The target was the phosphocarrier protein HPr from the Terrabacteria group.

Target sequence: MKETTVMVNNKVGLHARPASLFVQAAAKYSSNIQVSCKDPDTKELREANAKSILGVLTLGVFQGMDITIKADGEDEAQAVEVLAELVKNNFGED

Starting minibinder: MSEEEREERRKKFLKRIRAITREYREVEREEGLDVNVEEAYEEFKREIEKNYPEYREEYIEDMKEIFFEIMNQ

This is the structural model for those sequences.
């Protein structure tokens, strides 16, 4: 298993097209991939399957929040690296 | 807790459900996803139950109505 934590800096957060791009990228890997965040007010953990657009949208990640990406499988290292880089590059919108 | 406070809590929760569902519908349409609405609702319900502490079992029918209304447009 591999994991990393990155901050979401794009204006809309992990929503709309950024969320779709994230899910599409995750779907390319065979690993089981979970994405999590903490509610900024209550600190409660939310977690979803990174390959589920509905799960990702339900997380409610906006600009400035940290997300943790966990991958477990044959391509876990590549999955974490690529997804984290996608977030760091503001989902290719630069 | 008063009836008014209970109703306000319910309205806030359902407003959030409507917002999430509308966003999902928009993404589904833009991406051309072939969605089975009943399967999607069951996943949606599981995610809400798991991640939203304000969820109440008594909201189930209202949640379902909103989800299917939006997804079947």
């Amino acid at each position: 298993m591999k994991e990393t934590t990155v901050m979401v800096n794009n204006k809309v957060g992990l929503h709309a097209r950024p969320a779709s791009l994230f899910v599409q990228a995750a779907a390319k890997y065979s690993s089981n991939i979970q994405v999590s965040c903490k509610d900024p007010d209550t600190k409660e953990l939310r977690e979803a399957n990174a390959k589920s657009i509905l799960g990702v949208l339900t997380l409610g990640v906006f600009q400035g929040m940290d997300i943790t990406i966990k991958a477990d499988g044959e391509d876990e290292a590549q999955a974490v690296e690529v997804l984290a880089e996608l977030v760091k590059n503001n989902f290719g919108e630069d | 807790m008063s009836e008014e406070e209970r109703e306000e809590r319910r309205k806030k929760f359902l407003k959030r459900i409507r917002a999430i569902t509308r966003e999902y519908r928009e993404v589904e349409r833009e991406e051309g996803l072939d969605v089975n609405v009943e399967e999607a609702y069951e996943e949606f319900k599981r995610e809400i139950e798991k991640n939203y502490p304000e969820y109440r079992e008594e909201y189930i029918e209202d949640m379902k109505e909103i989800f299917f209304e939006i997804m079947n447009q």

All structures here are predictions, and the binding outcomes were computed from them rather than measured.

## Variant 1: E23I and V27Y

The E23I, V27Y variant was predicted to bind more weakly than the starting design, which remained the working design. On the binder's first helix, I23 still lay against target H15 and L57 but lost glutamate's hydrogen bonds to H15 and the A16 backbone. The bulkier Y27 kept target I53 and traded A16 for S20. Either the missing bonds or the added bulk could have been responsible.

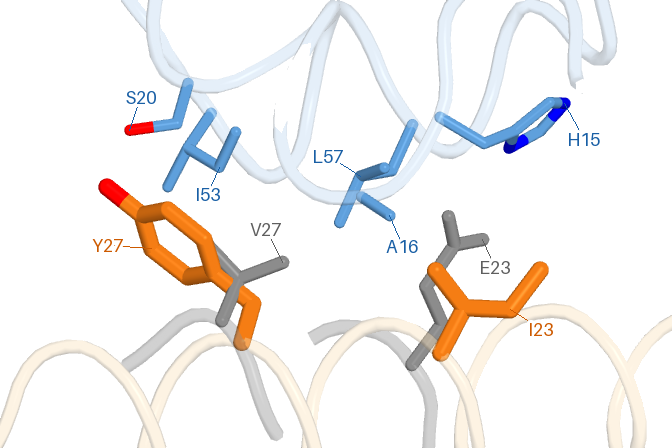
E23I and V27Y, with old side chains in gray, new ones in orange, and target H15, A16, S20, I53 and L57 in blue. Each close-up shows one of several predicted models, with close polar atoms joined by dashes; the text goes by what most predictions agree on, which may be fewer bonds.

## Variant 2: Y24R and E43S

With Y24R and E43S, predicted engagement of the target fell sharply. Binder Y24 had covered the target's hydrophobic I53, L54 and L57, while E43, on the second helix, had hydrogen-bonded to target S52 and touched L54. The variant could not be placed reliably on HPr. A charged arginine probably suited that greasy patch poorly, though shortening E43 may also have mattered.

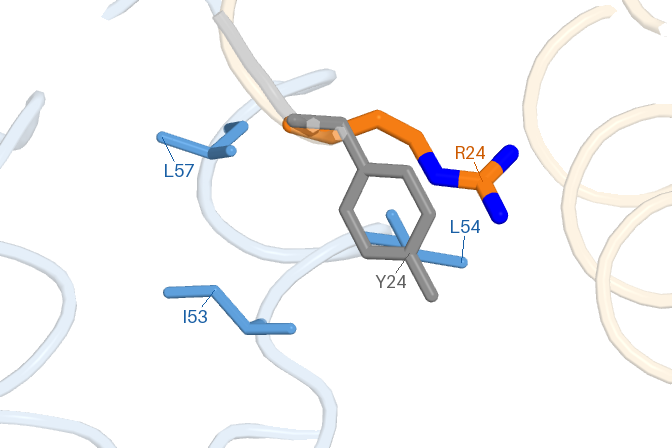
Y24R beside target I53, L54 and L57.

## Variant 3: E23Q and F44L

E23Q with F44L improved modelled binding, and both substitutions entered the working design. Neutral Q23 kept the hydrogen bond to target H15 and the packing against H15 and L57, though not the bond to the A16 backbone. L44, on the second helix, touched target L54 as phenylalanine had. Binder I20 also gained contact with target T58, perhaps reflecting a closer fit, but neither substitution can be credited alone.

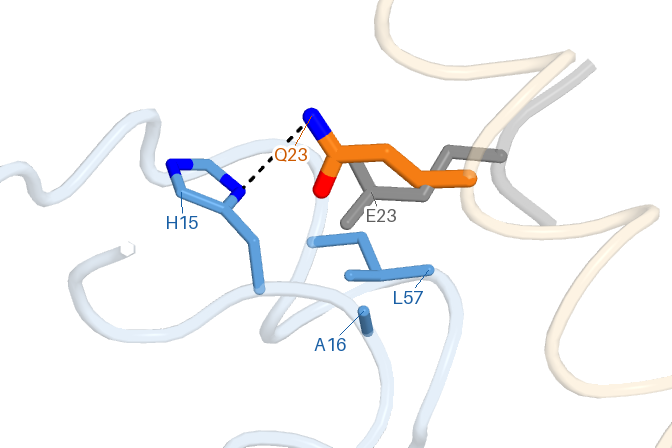
E23Q with target H15, A16 and L57.

## Variant 4: K50H and Y52F

Against the working design, the K50H, Y52F variant was expected to bind more weakly. K50, late in the second helix, had hydrogen-bonded to the backbone of target E47, a residue H50 only grazed. In the following loop, F52 still rested on target R46 and T58 but lacked the hydroxyl for tyrosine's bond to the T58 backbone. Losing these polar links plausibly loosened this edge of the interface.

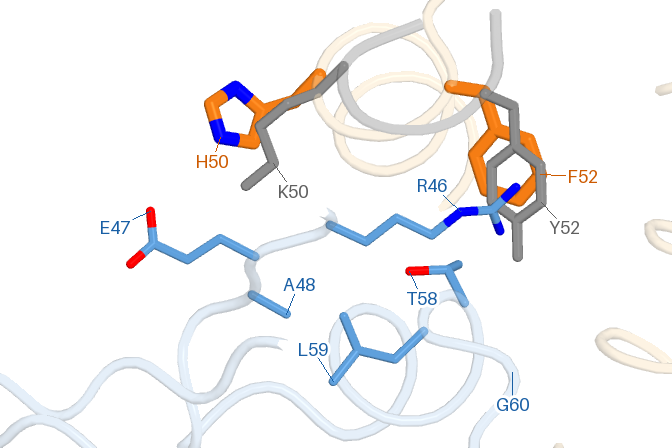
Y52F and K50H near target R46, E47 and T58.

## Variant 5: E43L and Y52F

Computed engagement waned with E43L and Y52F. L43 preserved contact with target L54 but could not hydrogen-bond to S52. F52 stayed against target T58 while losing the backbone bond there and the contact with R46. Both substitutions removed a bonding group, suggesting that hydrophobic contact was an incomplete replacement.

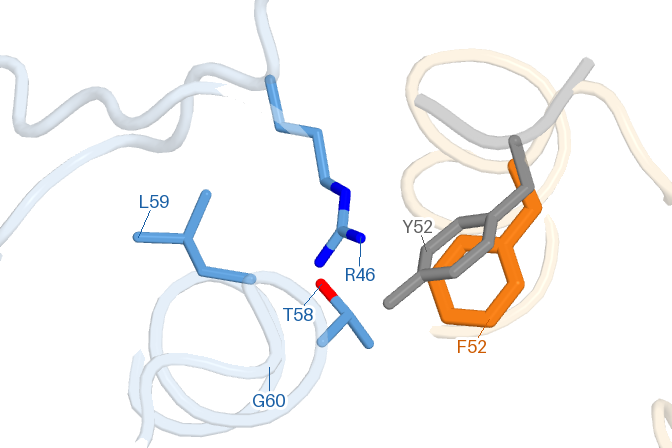
Y52F among target R46, T58, L59 and G60.

## Variant 6: E26D and K50E

E26D with K50E greatly reduced predicted binding relative to the working design. E26, on the first helix, had only brushed target A16, whereas K50 had bonded to the backbone of target E47. Neither replacement held a stable contact, and binder E31 lost hydrogen bonds to target S20 and Q24. Repulsion between the new E50 and target E47 is one reasonable explanation.

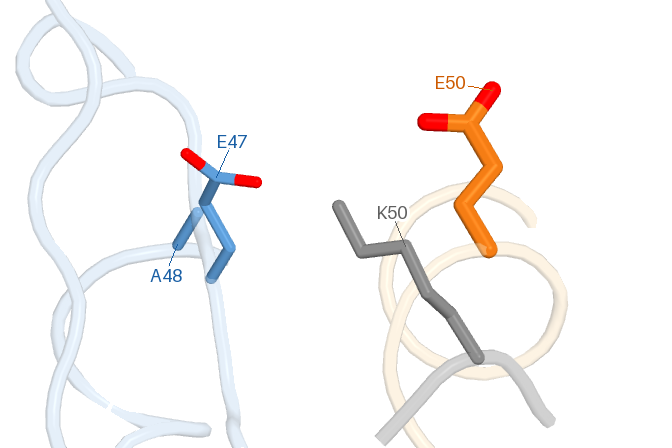
K50E alongside target E47 and A48.

## Variant 7: E47F and Y52H

The binder carrying E47F and Y52H was predicted to bind less tightly than the working design. Its own E47, on the second helix, had lain against target G55 and T58, and phenylalanine extended that footprint to A48 and S52. H52 retained target R46 and the bond to the T58 backbone, but no longer packed against T58. That loss, or a poor fit for F47, may have outweighed the broader contact.

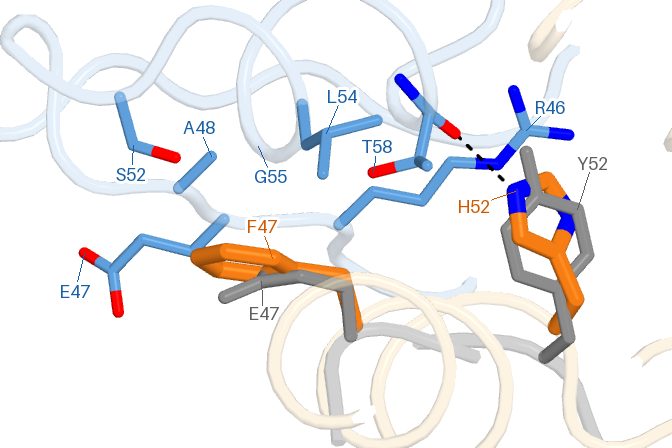
E47F and Y52H facing target R46, A48, S52, G55 and T58.

## Variant 8: Y24Q and E26S

Modelled engagement dropped steeply with Y24Q and E26S, and no dependable bound arrangement emerged. Binder E26 had hardly reached target A16, so the likelier cause was exchanging the Y24 ring for a polar amide at target I53, L54 and L57.

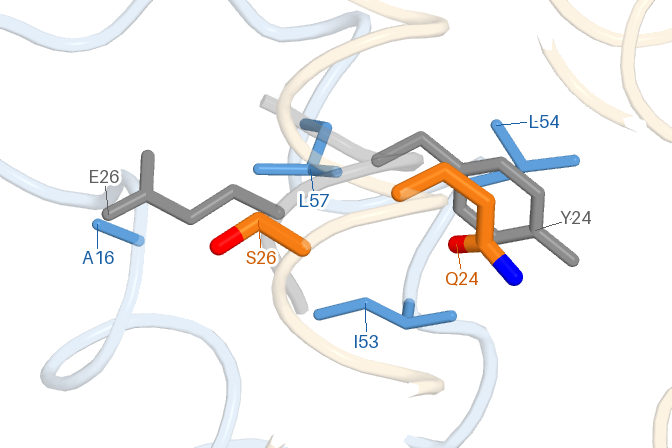
Y24Q and E26S with target A16, I53, L54 and L57.

## Variant 9: V27I and E47N

The effect of V27I and E47N was stronger predicted binding, and both were carried forward. Isoleucine, one carbon larger than valine, kept target A16 and I53 and added S20. N47 sat against target G55 and T58 as glutamate had, without the charge. Binder Q23 gained a bond to the target's A16 backbone, while binder I48 and K50 settled against target T58 and E47, respectively. Together, these modest substitutions seem to have seated both helices better.

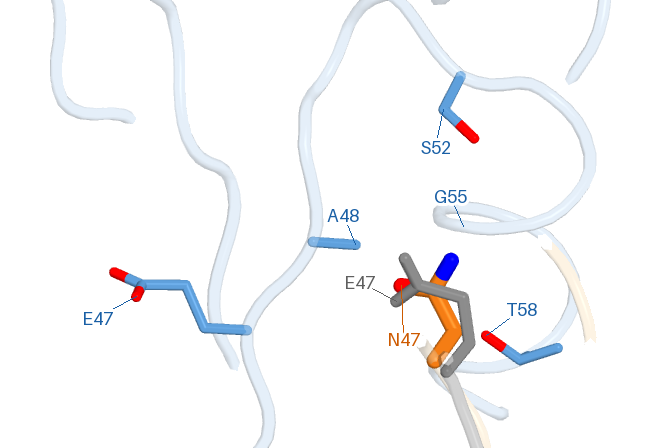
Binder E47N near target E47, A48, S52, G55 and T58.

## Variant 10: E28Q and Y41F

The E28Q, Y41F variant was computed to bind more tightly and became the working design. Neither position, on the first and second helices respectively, had steady contact with HPr before or after. Elsewhere, binder Y24 and I27 picked up target L57, binder P53 met target E44, and binder Y52 lost a bond to the target's L59 backbone. An indirect adjustment is possible, but the contacts do not establish a cause.

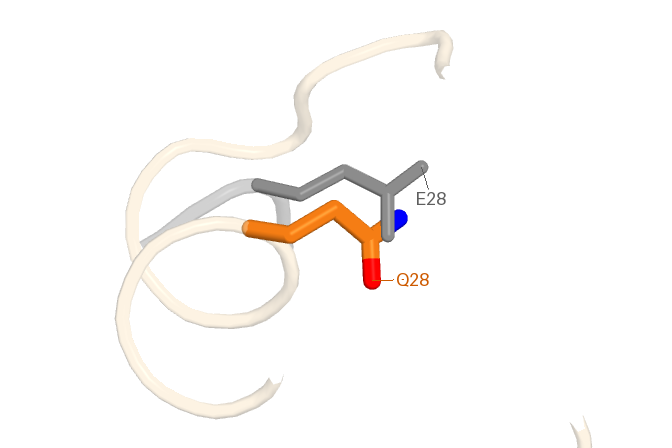
E28Q, with no target residue near enough to show.

## Variant 11: Y52F and M63A

Predicted engagement weakened with Y52F and M63A. Y52 had nestled against target R46 and T58, hydrogen-bonding to R46 and the T58 backbone, whereas F52 merely skimmed T58. Position 63, on the third helix, had no stable target contact either way. This and both earlier Y52F variants fared worse, which implicates the hydroxyl, although each carried a second substitution.

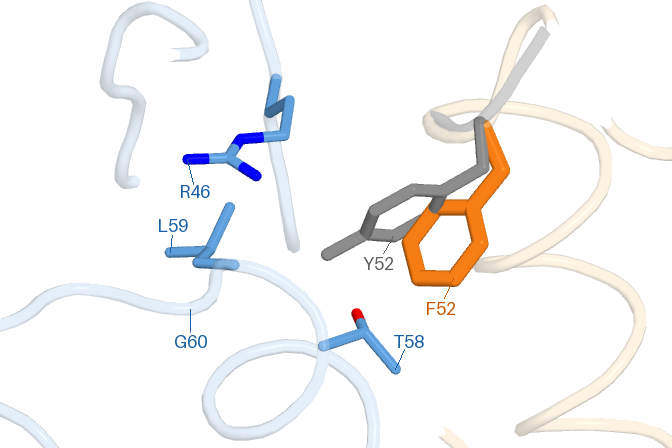
Y52F beside target R46, T58, L59 and G60.

## Variant 12: K50H and N72T

K50H with N72T left modelled binding comparable to the working design, and neither was kept. H50 hydrogen-bonded to target E47, apparently compensating for lysine's backbone bond and packing there. Position 72, on the third helix, stayed out of the interface. This tolerance makes Y52F the likelier culprit in variant 4.

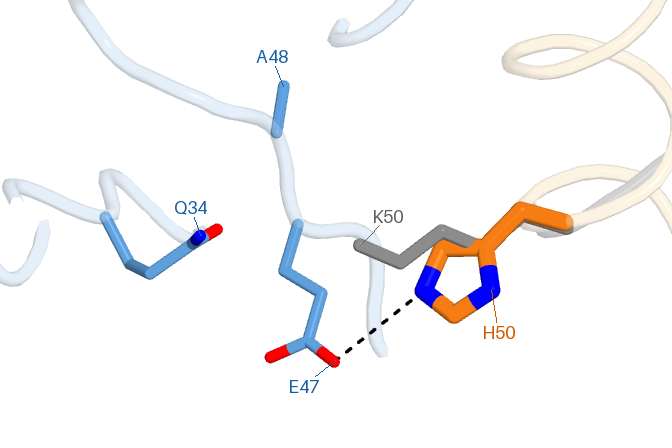
K50H with target Q34, E47 and A48.

## Variant 13: Y24L and I27Q

The Y24L, I27Q variant was predicted to bind far more weakly than the working design. Leucine reached only target L54, where tyrosine had spanned I53, L54 and L57. Polar Q27 kept target S20 and I53 but lost A16 and L57. Poorer coverage of the hydrophobic patch probably explains the large drop.

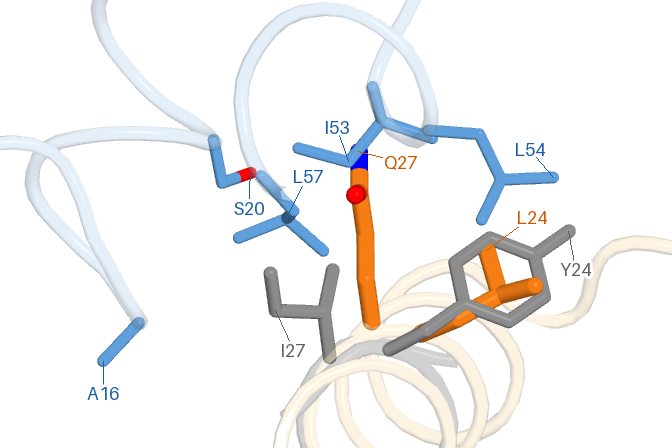
I27Q and Y24L facing target A16, S20, I53, L54 and L57.

## Variant 14: K50H and R56A

Computed engagement persisted essentially unchanged with K50H and R56A, so the working design stood. H50 again offered its own hydrogen bond to target E47 in place of lysine's, and loop position 56 had no lasting target contact as either residue. Contacts around target L57 and T58 shuffled without evident net benefit.

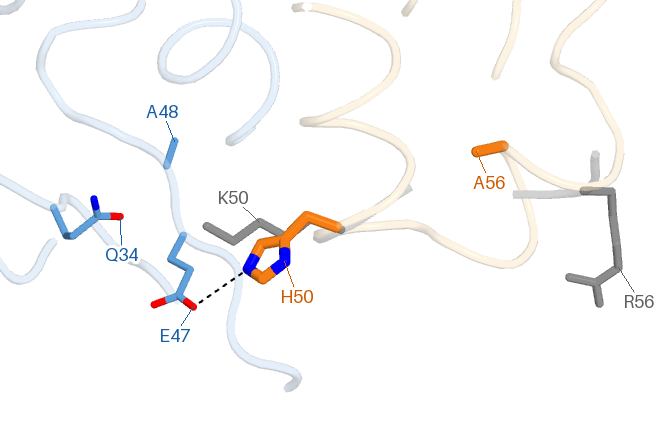
K50H and R56A, shown with target Q34, E47 and A48.

## Variant 15: N47Q and K50L

N47Q with K50L reduced predicted binding relative to the working design. The longer Q47 still touched target G55 and T58, although neighboring binder I48 lost its contact with T58. L50 scarcely reached target E47 and made no hydrogen bond. As histidine had been tolerated when it bonded there, losing that polar link is a plausible cause.

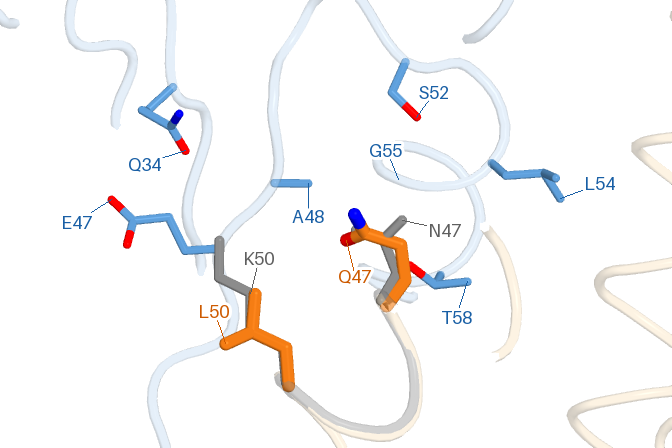
N47Q and K50L near target E47, G55 and T58.

## Variant 16: K50H and E65R

The K50H, E65R variant was expected to bind about as well as the working design and was not adopted. H50 once more replaced lysine's contacts with a hydrogen bond to target E47. The charge reversal at position 65 lay on the third helix, outside the interface.

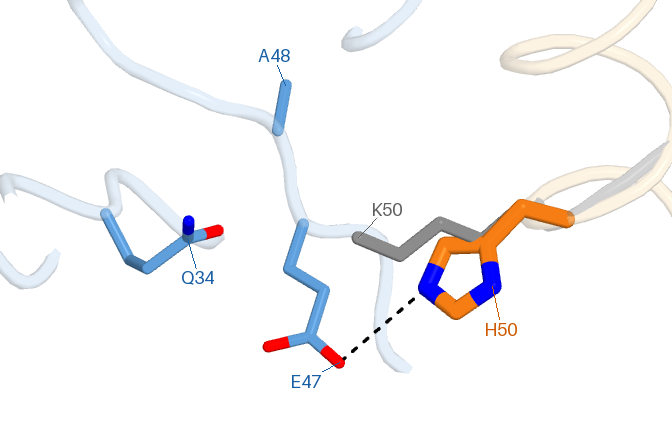
K50H beside target Q34, E47 and A48.

## Variant 17: R9L and R25K

Predicted engagement held steady with R9L and R25K, and neither was retained. These first-helix positions made no consistent contact with HPr before or after, which fits the neutral result.

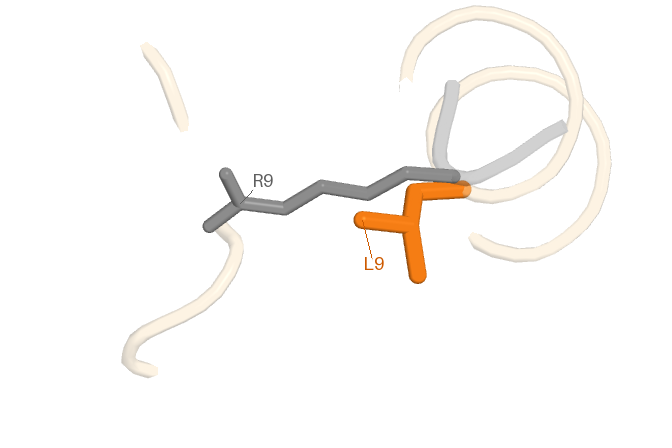
R9L, with no target residue close enough to draw.

## What HPr wants from a binder

The best design was variant 10, which carried E23Q, V27I, E28Q, Y41F, F44L and E47N. It had a confidently modelled interface and was predicted to bind far better than the start.

Final sequence: MSEEEREERRKKFLKRIRAITRQYREIQREEGLDVNVEEAFEELKRNIEKNYPEYREEYIEDMKEIFFEIMNQ

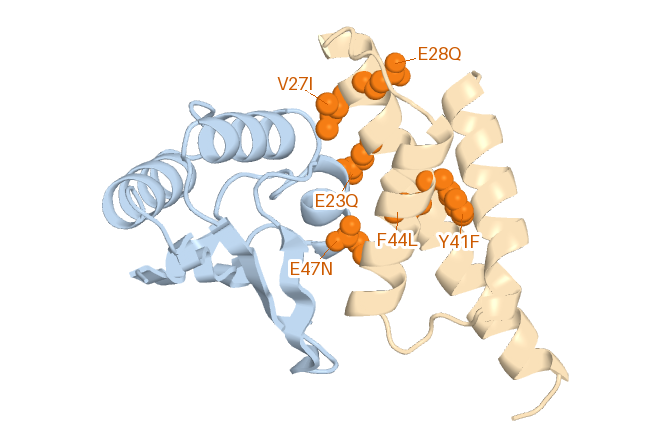
The final complex, with HPr in pale blue, the binder in pale orange and side chains that differ from the start as orange spheres.

The predictions favor broad hydrophobic coverage of target I53, L54 and L57, supplied by tyrosine at binder position 24, isoleucine at 27 and leucine at 44. Every variant that replaced Y24 fared far worse, though always alongside another substitution. Nearby, binder I20 and I48 met target T58, and a compact, neutral N47 lay against target G55 and T58.

Around that core, the predictions favor hydrogen-bonding side chains on the binder: Q23 for target H15 and the A16 backbone, E31 for target S20 and Q24, E43 for target S52, lysine or histidine at 50 for target E47, and Y52 for target R46 and the T58 backbone.

They argue against charged or strongly polar replacements at binder positions 24 and 27, glutamate or leucine at 50, and trading the bonding groups at 23, 43 or 52 for purely hydrophobic ones. Positions outside the interface were often tolerant, but E28Q with Y41F suggests that they too can improve predicted binding.